The surface this binder covers is a stretch of largely hydrophobic β-strands, bordered by glutamates and adjoining a group of helices rich in aromatic side chains. It belongs to a DUF4864 domain-containing protein from Cyanophyceae, and the binder is a 76-residue minibinder with three helices.

Target sequence: MGEHFLSEPALVPNSAQSAERSLSAADLAAIQTVITQQITAFQADEAAMAFSFASPEIQARFQTADQFMDMVRSEYPSVYRPQSVNFEAVEIVQGSPVQAVTLLGPAGQWVTAFYQMERQADDTWRIAGCILIPLPGETI

Starting binder: MSEEDRELLEYIAENLERNAGYMSDNMRPLIEAAIKRVREYLSGDDEDGGERGPSAALFLAHALRVLARARRRRRR

The two are predicted to dock like this:
């Protein structure tokens, strides 16, 4: 239990903001850049580039960039061909940032993607997972 | 919690159950815990969960907040 070293409150961030301060502004920008670059690679049909942004675990699961791209084309059309990309809040879950991104899909459907981000040993970011939840009801 | 929030949580859980595709092996147990937490809450059997309970709650709150805000924007 802390005692007398808590007398300098101006230098101690409040507890409600401590988790957010574990991600710098540079980290937040890098996360958004990685997601944007992967989407750009999808739109250009550059399978190797799109695959390079996935974490090592995801890469091992799909074996090849072409297998990964085939999965994205069939299961993730709003990530493959979004009409708009809208970054939402990020939360740290199990020590990993989960960046929410609301996408307008190619058929005009609204879908929110929850990207689990993974920091690499070289301080770059990769995508360790992506969960899509369509907006309920009429999304158009 | 409002009825709209309750309906949205149920919708989130249903979509998590159907969600396939690429996710890490450690994200899969989190999603399973989130589904279980919603179902226990909706049934009124909301017991303090296991070791993944706080992380599942954080993810659900995150998803609920984002989806509720996005839905409100479209209703305008």
């Amino acid at each position: 239990m802390g005692e007398h070293f808590l007398s300098e409150p101006a230098l101690v961030p409040n507890s409600a903001q401590s988790a957010e301060r574990s991600l710098s502004a540079a980290d937040l920008a890098a996360i958004q850049t990685v997601i944007t670059q992967q989407i750009t690679a999808f739109q250009a049909d550059e399978a190797a580039m799109a695959f390079s942004f996935a974490s090592p675990e995801i890469q091992a699961r799909f074996q090849t960039a072409d297998q990964f791209m085939d999965m994205v084309r069939s299961e993730y059309p709003s990530v493959y061909r979004p009409q708009s990309v809208n970054f939402e809040a990020v939360e740290i879950v199990q020590g990993s940032p989960v960046q929410a991104v609301t996408l307008l899909g190619p058929a005009g459907q609204w879908v929110t993607a929850f990207y689990q981000m993974e920091r690499q040993a070289d301080d770059t970011w990769r995508i360790a997972g992506c969960i899509l939840i369509p907006l309920p009801g009429e999304t158009i | 919690m409002s009825e709209e929030d309750r309906e949205l949580l149920e919708y989130i859980a249903e979509n998590l159950e159907r969600n396939a595709g690429y996710m890490s092996d450690n994200m899969r147990p989190l999603i399973e815990a989130a589904i279980k937490r919603v179902r226990e809450y909706l049934s009124g059997d909301d017991e303090d969960g296991g070791e993944r309970g706080p992380s599942a709650a954080l993810f659900l709150a995150h998803a609920l907040r984002v989806l509720a805000r996005a839905r409100r924007r479209r209703r305008r």

Every structure and binding change described here is computed, and however reasonable it looks, none has been measured. Each variant is built on the best design so far, called the reference, and compared with it. Replaced residues always belong to the binder, and the partners they touch belong to the target.

## Variant 1: Positions 22, 23 and 59

What happens with Tyr22 to Phe, Met23 to Asn and Phe59 to Leu? Tyr22, in the loop after helix 1, nestles among the target's Phe62, Phe68, Met71 and Tyr76. The Met23 backbone hydrogen-bonds to Arg61, and Phe59 in helix 3 rests on Phe114.

Prediction: Computed binding goes down sharply. Phe22 occupies much the same pocket, Asn23 adds a hydrogen bond to the Cys130 backbone, and Leu59 only grazes Val93. The loss cannot be assigned to one replacement from this variant alone.

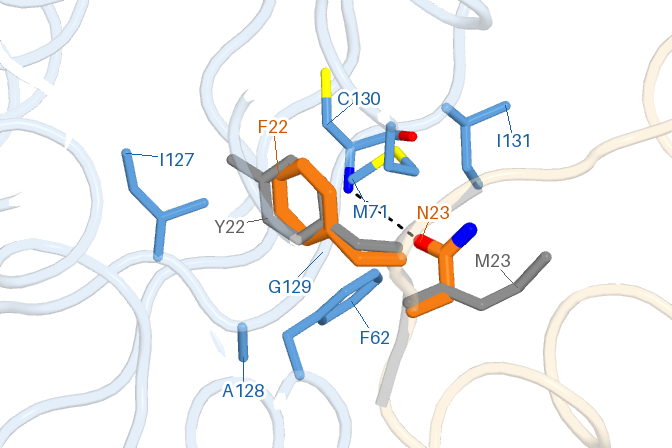
Tyr22 to Phe and Met23 to Asn near Phe62, Met71 and Cys130, with old side chains in gray, new ones in orange and target residues in blue. Here and below, any dashes link polar atoms that lie close in one sampled model; the discussion ignores those that don't recur across predictions.

## Variant 2: Positions 19, 55 and 63

How do three longer side chains fare: Asn19 to Gln, Ser55 to Asn and Ala63 to Met? Loop residue Asn19 hydrogen-bonds to the target's Leu132 backbone. On helix 3, Ser55 touches Gln94 and Ala63 touches Phe114.

Prediction: Computed binding goes up, and this becomes the reference. Gln19 keeps the hydrogen bond and reaches Ile131, while Asn55 adds a bond to the Gln94 backbone. Met63 lies against Phe114, which the binder's Phe59 no longer touches. The extra length may fill the interface better, though the three replacements share the credit.

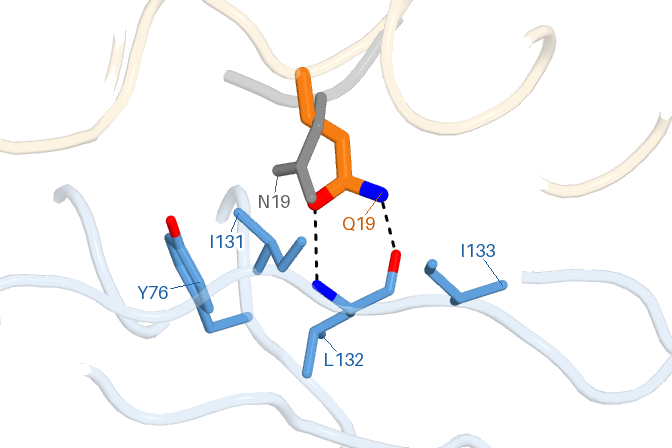
Asn19 to Gln beside the target's Tyr76, Ile131, Leu132 and Ile133.

## Variant 3: Positions 23, 62 and 70

What follows from Met23 to Asn, His62 to Phe and Ala70 to Asn? Met23 meets Arg61 through its backbone. In helix 3, His62 lies across the target's strands and hydrogen-bonds to the Val98 backbone, while Ala70 touches Leu135.

Prediction: Computed binding goes down. Asn23 again bonds to the Cys130 backbone, Phe62 keeps the packing without the hydrogen bond, and Asn70 trades Leu135 for bonds to Thr102 and Thr112. The asparagines' new bonds may not repay the cost of shedding water.

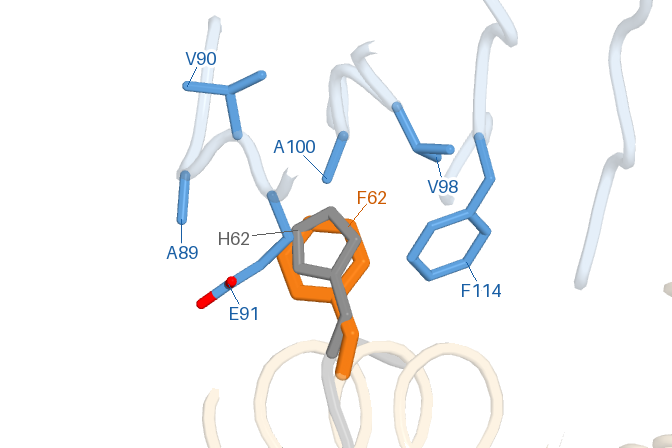
His62 to Phe among the target's Val90, Glu91, Val98, Ala100 and Phe114.

## Variant 4: Positions 24 and 59

What do Ser24 to Pro and Phe59 to Arg do? In the reference, loop residue Ser24 sits against the target's Ala128, and Phe59 leans on Ile131.

Prediction: Computed binding goes down steeply, and the binder can no longer be placed reliably on the target. Proline restricts the loop and removes a backbone hydrogen-bond donor, while arginine brings charge to a hydrophobic patch. Either could be responsible.

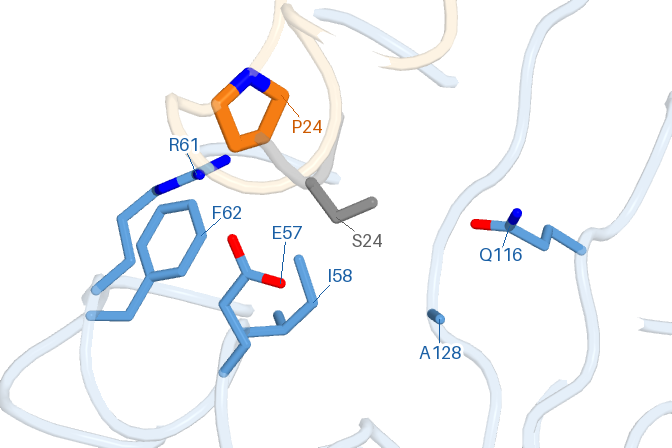
Ser24 to Pro, with the variant laid onto the reference pose, near the target's Glu57, Arg61, Gln116 and Ala128.

## Variant 5: Positions 58 and 75

Do Leu58 to Lys and Arg75 to Tyr make a difference? Leu58 in helix 3 only brushes the target's Ile92 and Val93, and Arg75 in the tail has no lasting partner.

Prediction: With this pair, computed binding goes up, and both replacements join the reference. Lys58 rests against Ile92 and hydrogen-bonds to its backbone, and the binder's Ala20 now touches Glu75. Tyr75 finds no steady partner, so lysine's reach to the strand is the likelier explanation, although it is not tested alone.

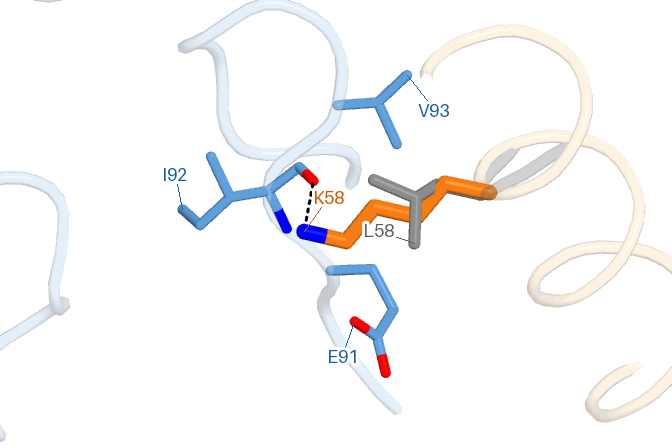
Leu58 to Lys alongside the target's Glu91, Ile92 and Val93.

## Variant 6: Positions 7 and 59

What about Glu7 to Ala with Phe59 to Leu? Glu7 in helix 1 makes no consistent contact, while Phe59 touches the target's Ile131.

Prediction: Computed binding holds about level, and the reference stays. Ala7 remains unengaged, Leu59 skims Val93 and Val98, and the binder's Met23 picks up contact with Ile131. The ring at position 59 seems dispensable here, perhaps because Met23 compensates.

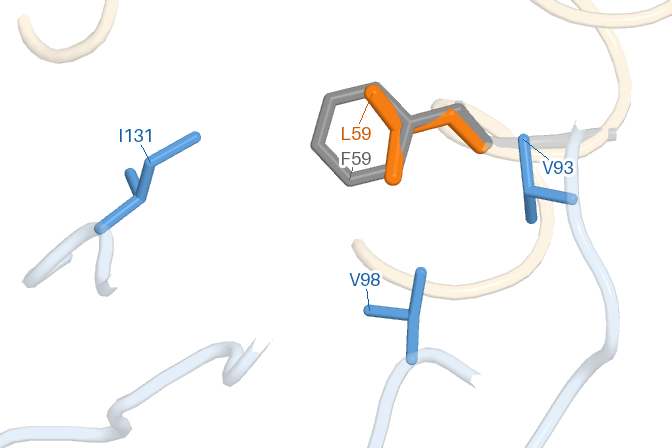
Phe59 to Leu near the target's Val93, Val98 and Ile131.

## Variant 7: Positions 12, 30 and 74

How does the design respond to Ile12 to Val, Leu30 to Met and Arg74 to Tyr? Ile12 in helix 1 touches the target's Ile133, Leu30 in helix 2 touches Val93, and Arg74 in the tail touches Leu135.

Prediction: Here computed binding goes down. Met30 keeps Val93, and Tyr74 adds Asn86, Thr102, Trp110 and a hydrogen bond to Glu88. However, Val12 loses Ile133, and the binder's Leu8 and Tyr11 also give up contacts. A looser helix 1 may outweigh the gains at the tail.

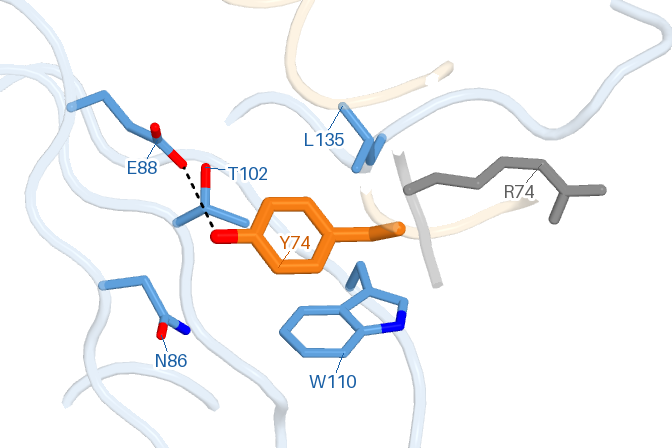
Arg74 to Tyr with the target's Asn86, Glu88, Thr102, Trp110 and Leu135.

## Variant 8: Positions 23 and 65

Where do Met23 to Ser and Arg65 to Asp lead? Met23 lightly touches the target's Ile58, Arg61, Ala128 and Gly129. Arg65 in helix 3 forms a salt bridge with Glu91.

Prediction: Computed binding goes down. Ser23 just reaches Arg61, and Asp65 has no stable partner. Exchanging a salt bridge for a negative charge near Glu91 is a plausible cause, though losing methionine's bulk may contribute.

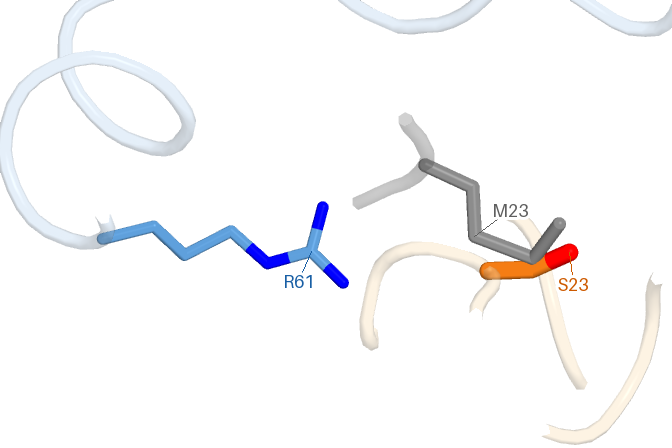
Met23 to Ser near the target's Arg61, with the old binder laid onto the new pose.

## Variant 9: Positions 45 and 70

What is the effect of Asp45 to Glu and Ala70 to Asn? Asp45 lies in a loop without regular target contact, and Ala70 sits against the target's Leu135.

Prediction: The pair sends computed binding down. Glu45 stays free, while Asn70 again leaves Leu135 to bond with Thr102 and Thr112. Since the other replacement is conservative and off the interface, Asn70 is the probable cause. As in variant 3, a small nonpolar side chain seems to suit this spot better.

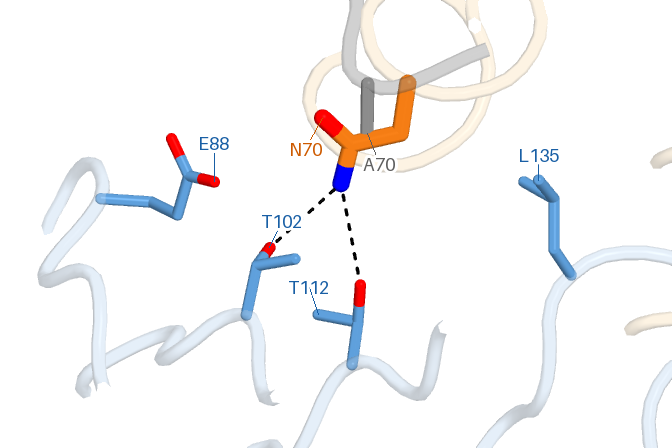
Ala70 to Asn beside the target's Glu88, Thr102, Thr112 and Leu135.

## Variant 10: Positions 15, 67 and 76

How do Asn15 to Glu, Leu67 to Gln and Arg76 to His play out? Asn15 in helix 1 and Leu67 in helix 3 both touch the target's Ile133. The terminal Arg76 has no fixed partner.

Prediction: Computed binding goes down. Glu15 adds contact with Pro134, His76 stays free, and Gln67 hydrogen-bonds to Thr112 and the backbones of Ile133 and Pro134. Burying an amide in place of leucine may cost more than those bonds return, though the new charge at position 15 could also matter.

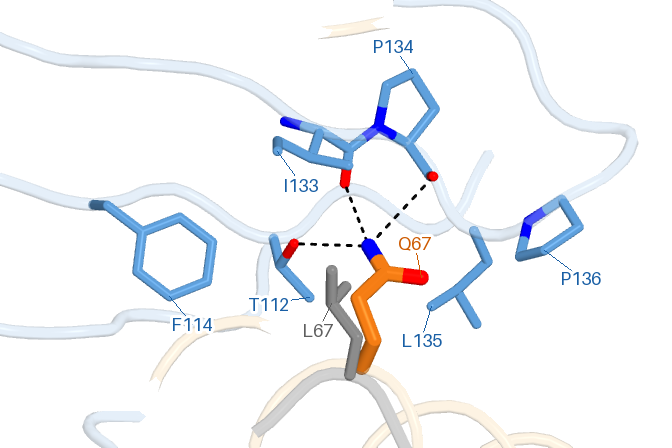
Leu67 to Gln among the target's Thr112, Ile133, Pro134 and Leu135.

## Variant 11: Positions 11 and 21

What comes of Tyr11 to Phe and Gly21 to Glu? Tyr11 in helix 1 lies along the target from Ile133 through Pro136, hydrogen-bonding to the backbone there. Loop residue Gly21 brushes Phe62, Met71 and Tyr76.

Prediction: In this variant computed binding goes down. Phe11 retains only Pro136. The Glu21 backbone bonds to Arg61, while the binder's neighboring Ala20 and Tyr22 lose contacts. The missing hydroxyl and the disturbed loop are both candidates, and this variant cannot separate them.

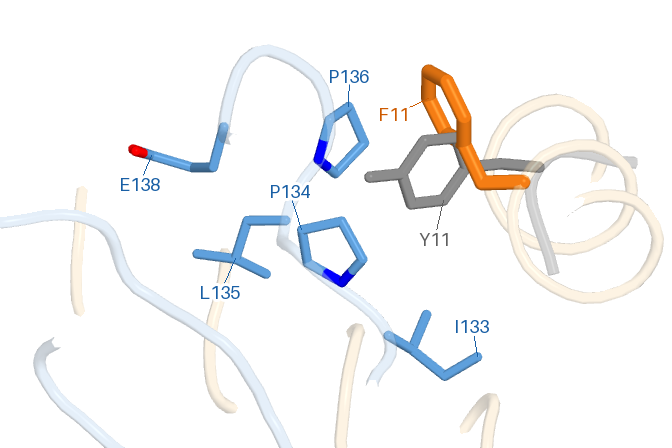
Tyr11 to Phe along the target's Ile133, Pro134, Leu135 and Pro136.

## Variant 12: Positions 12, 30 and 71

What if the replacements are Ile12 to Gln, Leu30 to Lys and Arg71 to Gln? Ile12 and Leu30 rest on the target's Ile133 and Val93, respectively, and Arg71 in helix 3 grazes Leu135.

Prediction: Computed binding goes down by a wide margin, leaving no trustworthy bound arrangement to inspect. Making two hydrophobic positions polar could weaken the interface, the packing between the binder's own helices, or both.

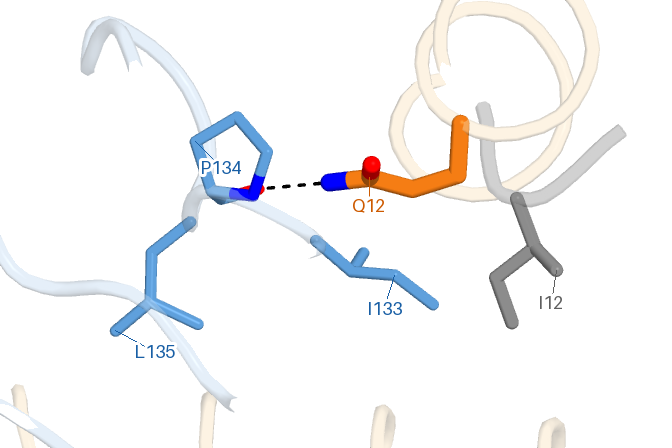
Ile12 to Gln near the target's Ile133, Pro134 and Leu135.

## Variant 13: Positions 22 and 62

How does the target receive Tyr22 to Phe and His62 to Phe? In the current reference, Tyr22 fills its pocket and hydrogen-bonds to the target's Gln38. His62 lies on the strands and bonds to the Val98 backbone.

Prediction: Computed binding is essentially unchanged, so the reference stands. Both side-chain hydrogen bonds disappear, but the rings stay well packed and Phe22 keeps its backbone bonds to Tyr76 and Cys130. The binder's Lys58 also gains a salt bridge with Glu91. Ring packing appears to matter more than the polar groups, which turns suspicion in variant 1 toward Asn23.

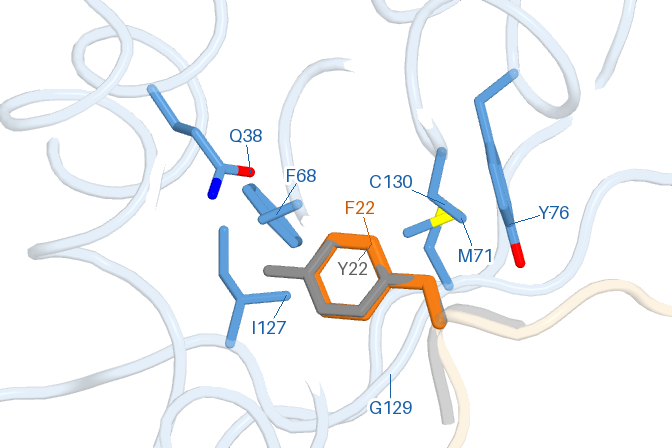
Tyr22 to Phe with the target's Gln38, Phe68, Met71, Tyr76 and Cys130.

## Variant 14: Positions 22, 62 and 76

What happens when Arg76 to Gln accompanies Tyr22 to Phe and His62 to Phe? Tyr22 starts in its pocket and His62 on the strands, while Arg76 has no lasting contact.

Prediction: Once more computed binding stays about the same, and nothing is carried forward. The phenylalanines settle as before, and Gln76 remains free. The salt bridge from the binder's Lys58 is absent this time, suggesting that the two rings are tolerated without it.

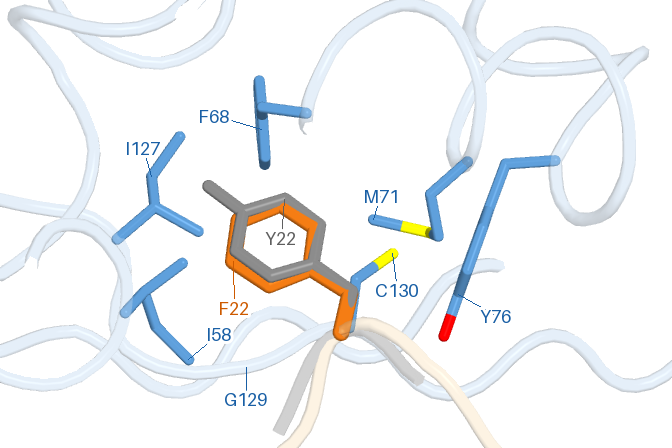
Tyr22 to Phe among the target's Ile58, Phe68, Met71, Tyr76 and Ile127.

## Variant 15: Positions 67 and 73

What do Leu67 to Asn and Arg73 to Met bring to helix 3? Leu67 presses against the target's Ile133, and Arg73 forms a salt bridge with Glu88.

Prediction: Computed binding goes down a long way. Asn67 hydrogen-bonds to Thr112 and the Ile133 backbone but loses the packing, and Met73 finds no steady partner. Giving up a hydrophobic contact and a charge pair together probably explains the size of the drop.

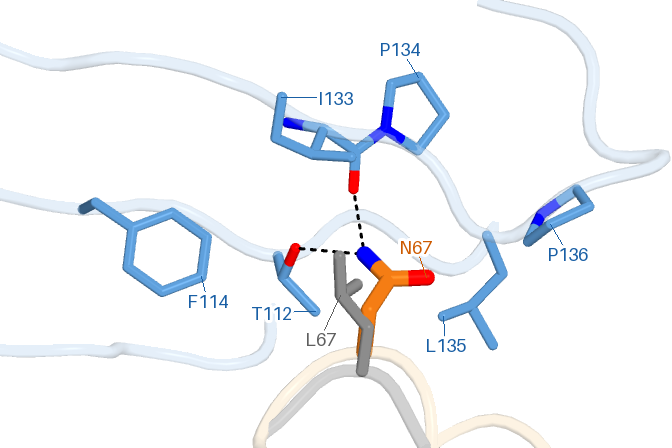
Leu67 to Asn near the target's Thr112, Phe114 and Ile133.

## Variant 16: Positions 11, 62 and 76

How do Tyr11 to Val, His62 to Phe and Arg76 to Gln combine? Tyr11 hydrogen-bonds to the target's backbone at Pro134 and Leu135, His62 does so at Val98, and Arg76 is unengaged.

Prediction: Computed binding hardly moves, and the reference is kept. Val11 touches Pro134 and Pro136 without hydrogen bonds, Phe62 stays on the strands, and Gln76 is free. Tyr11's bonds therefore seem optional, making Glu21 the likelier problem in variant 11.

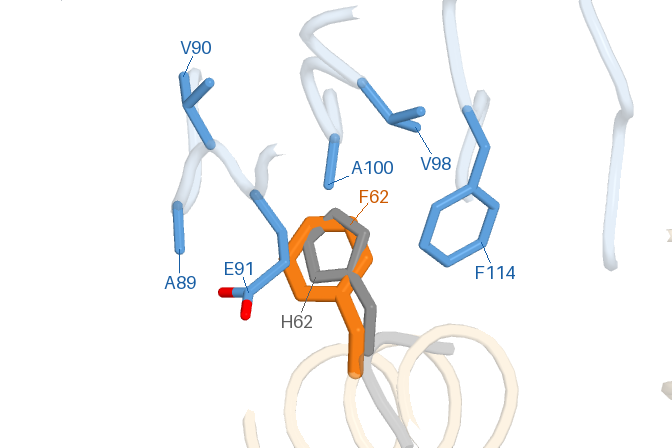
His62 to Phe against the target's Ala89, Val90, Val98, Ala100 and Phe114.

## The resulting design

The best design is variant 5, which carries Asn19 to Gln, Ser55 to Asn, Leu58 to Lys, Ala63 to Met and Arg75 to Tyr. Its computed binding is up from the start, and its interface is predicted with confidence.

Final binder: MSEEDRELLEYIAENLERQAGYMSDNMRPLIEAAIKRVREYLSGDDEDGGERGPNAAKFLAHMLRVLARARRRRYR

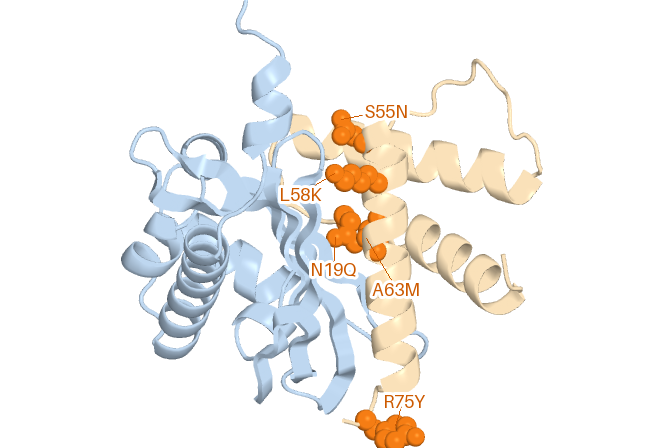
The whole final complex, with the target in pale blue, the binder in pale orange and side chains that differ from the start as orange spheres.

## What this target wants

The predictions favor hydrophobic cover for the target's strands: binder Ile12 and Leu67 on Ile133, Leu30 on Val93, Met63 on Phe114, and a small Ala70 on Leu135. Rings at binder positions 22 and 62 pack broadly, with phenylalanine tolerated at both. Binder Gln19, Asn55 and Lys58 reach the target's backbone, while Arg65 and Arg73 pair with its Glu91 and Glu88. Binder positions 11 and 59 can accept smaller hydrophobic side chains.

Because replacements come in groups, the cautions are inferences. The predictions argue against polar or charged residues at binder positions 12, 30, 59, 67 and 70, against shortening Ile12, against removing the helix 3 salt bridges, and against disturbing Gly21, Met23 or Ser24 in the loop. On this surface, new hydrogen bonds accompany better predicted binding when they add to the packing, and worse when they take the place of a nonpolar side chain that already fits.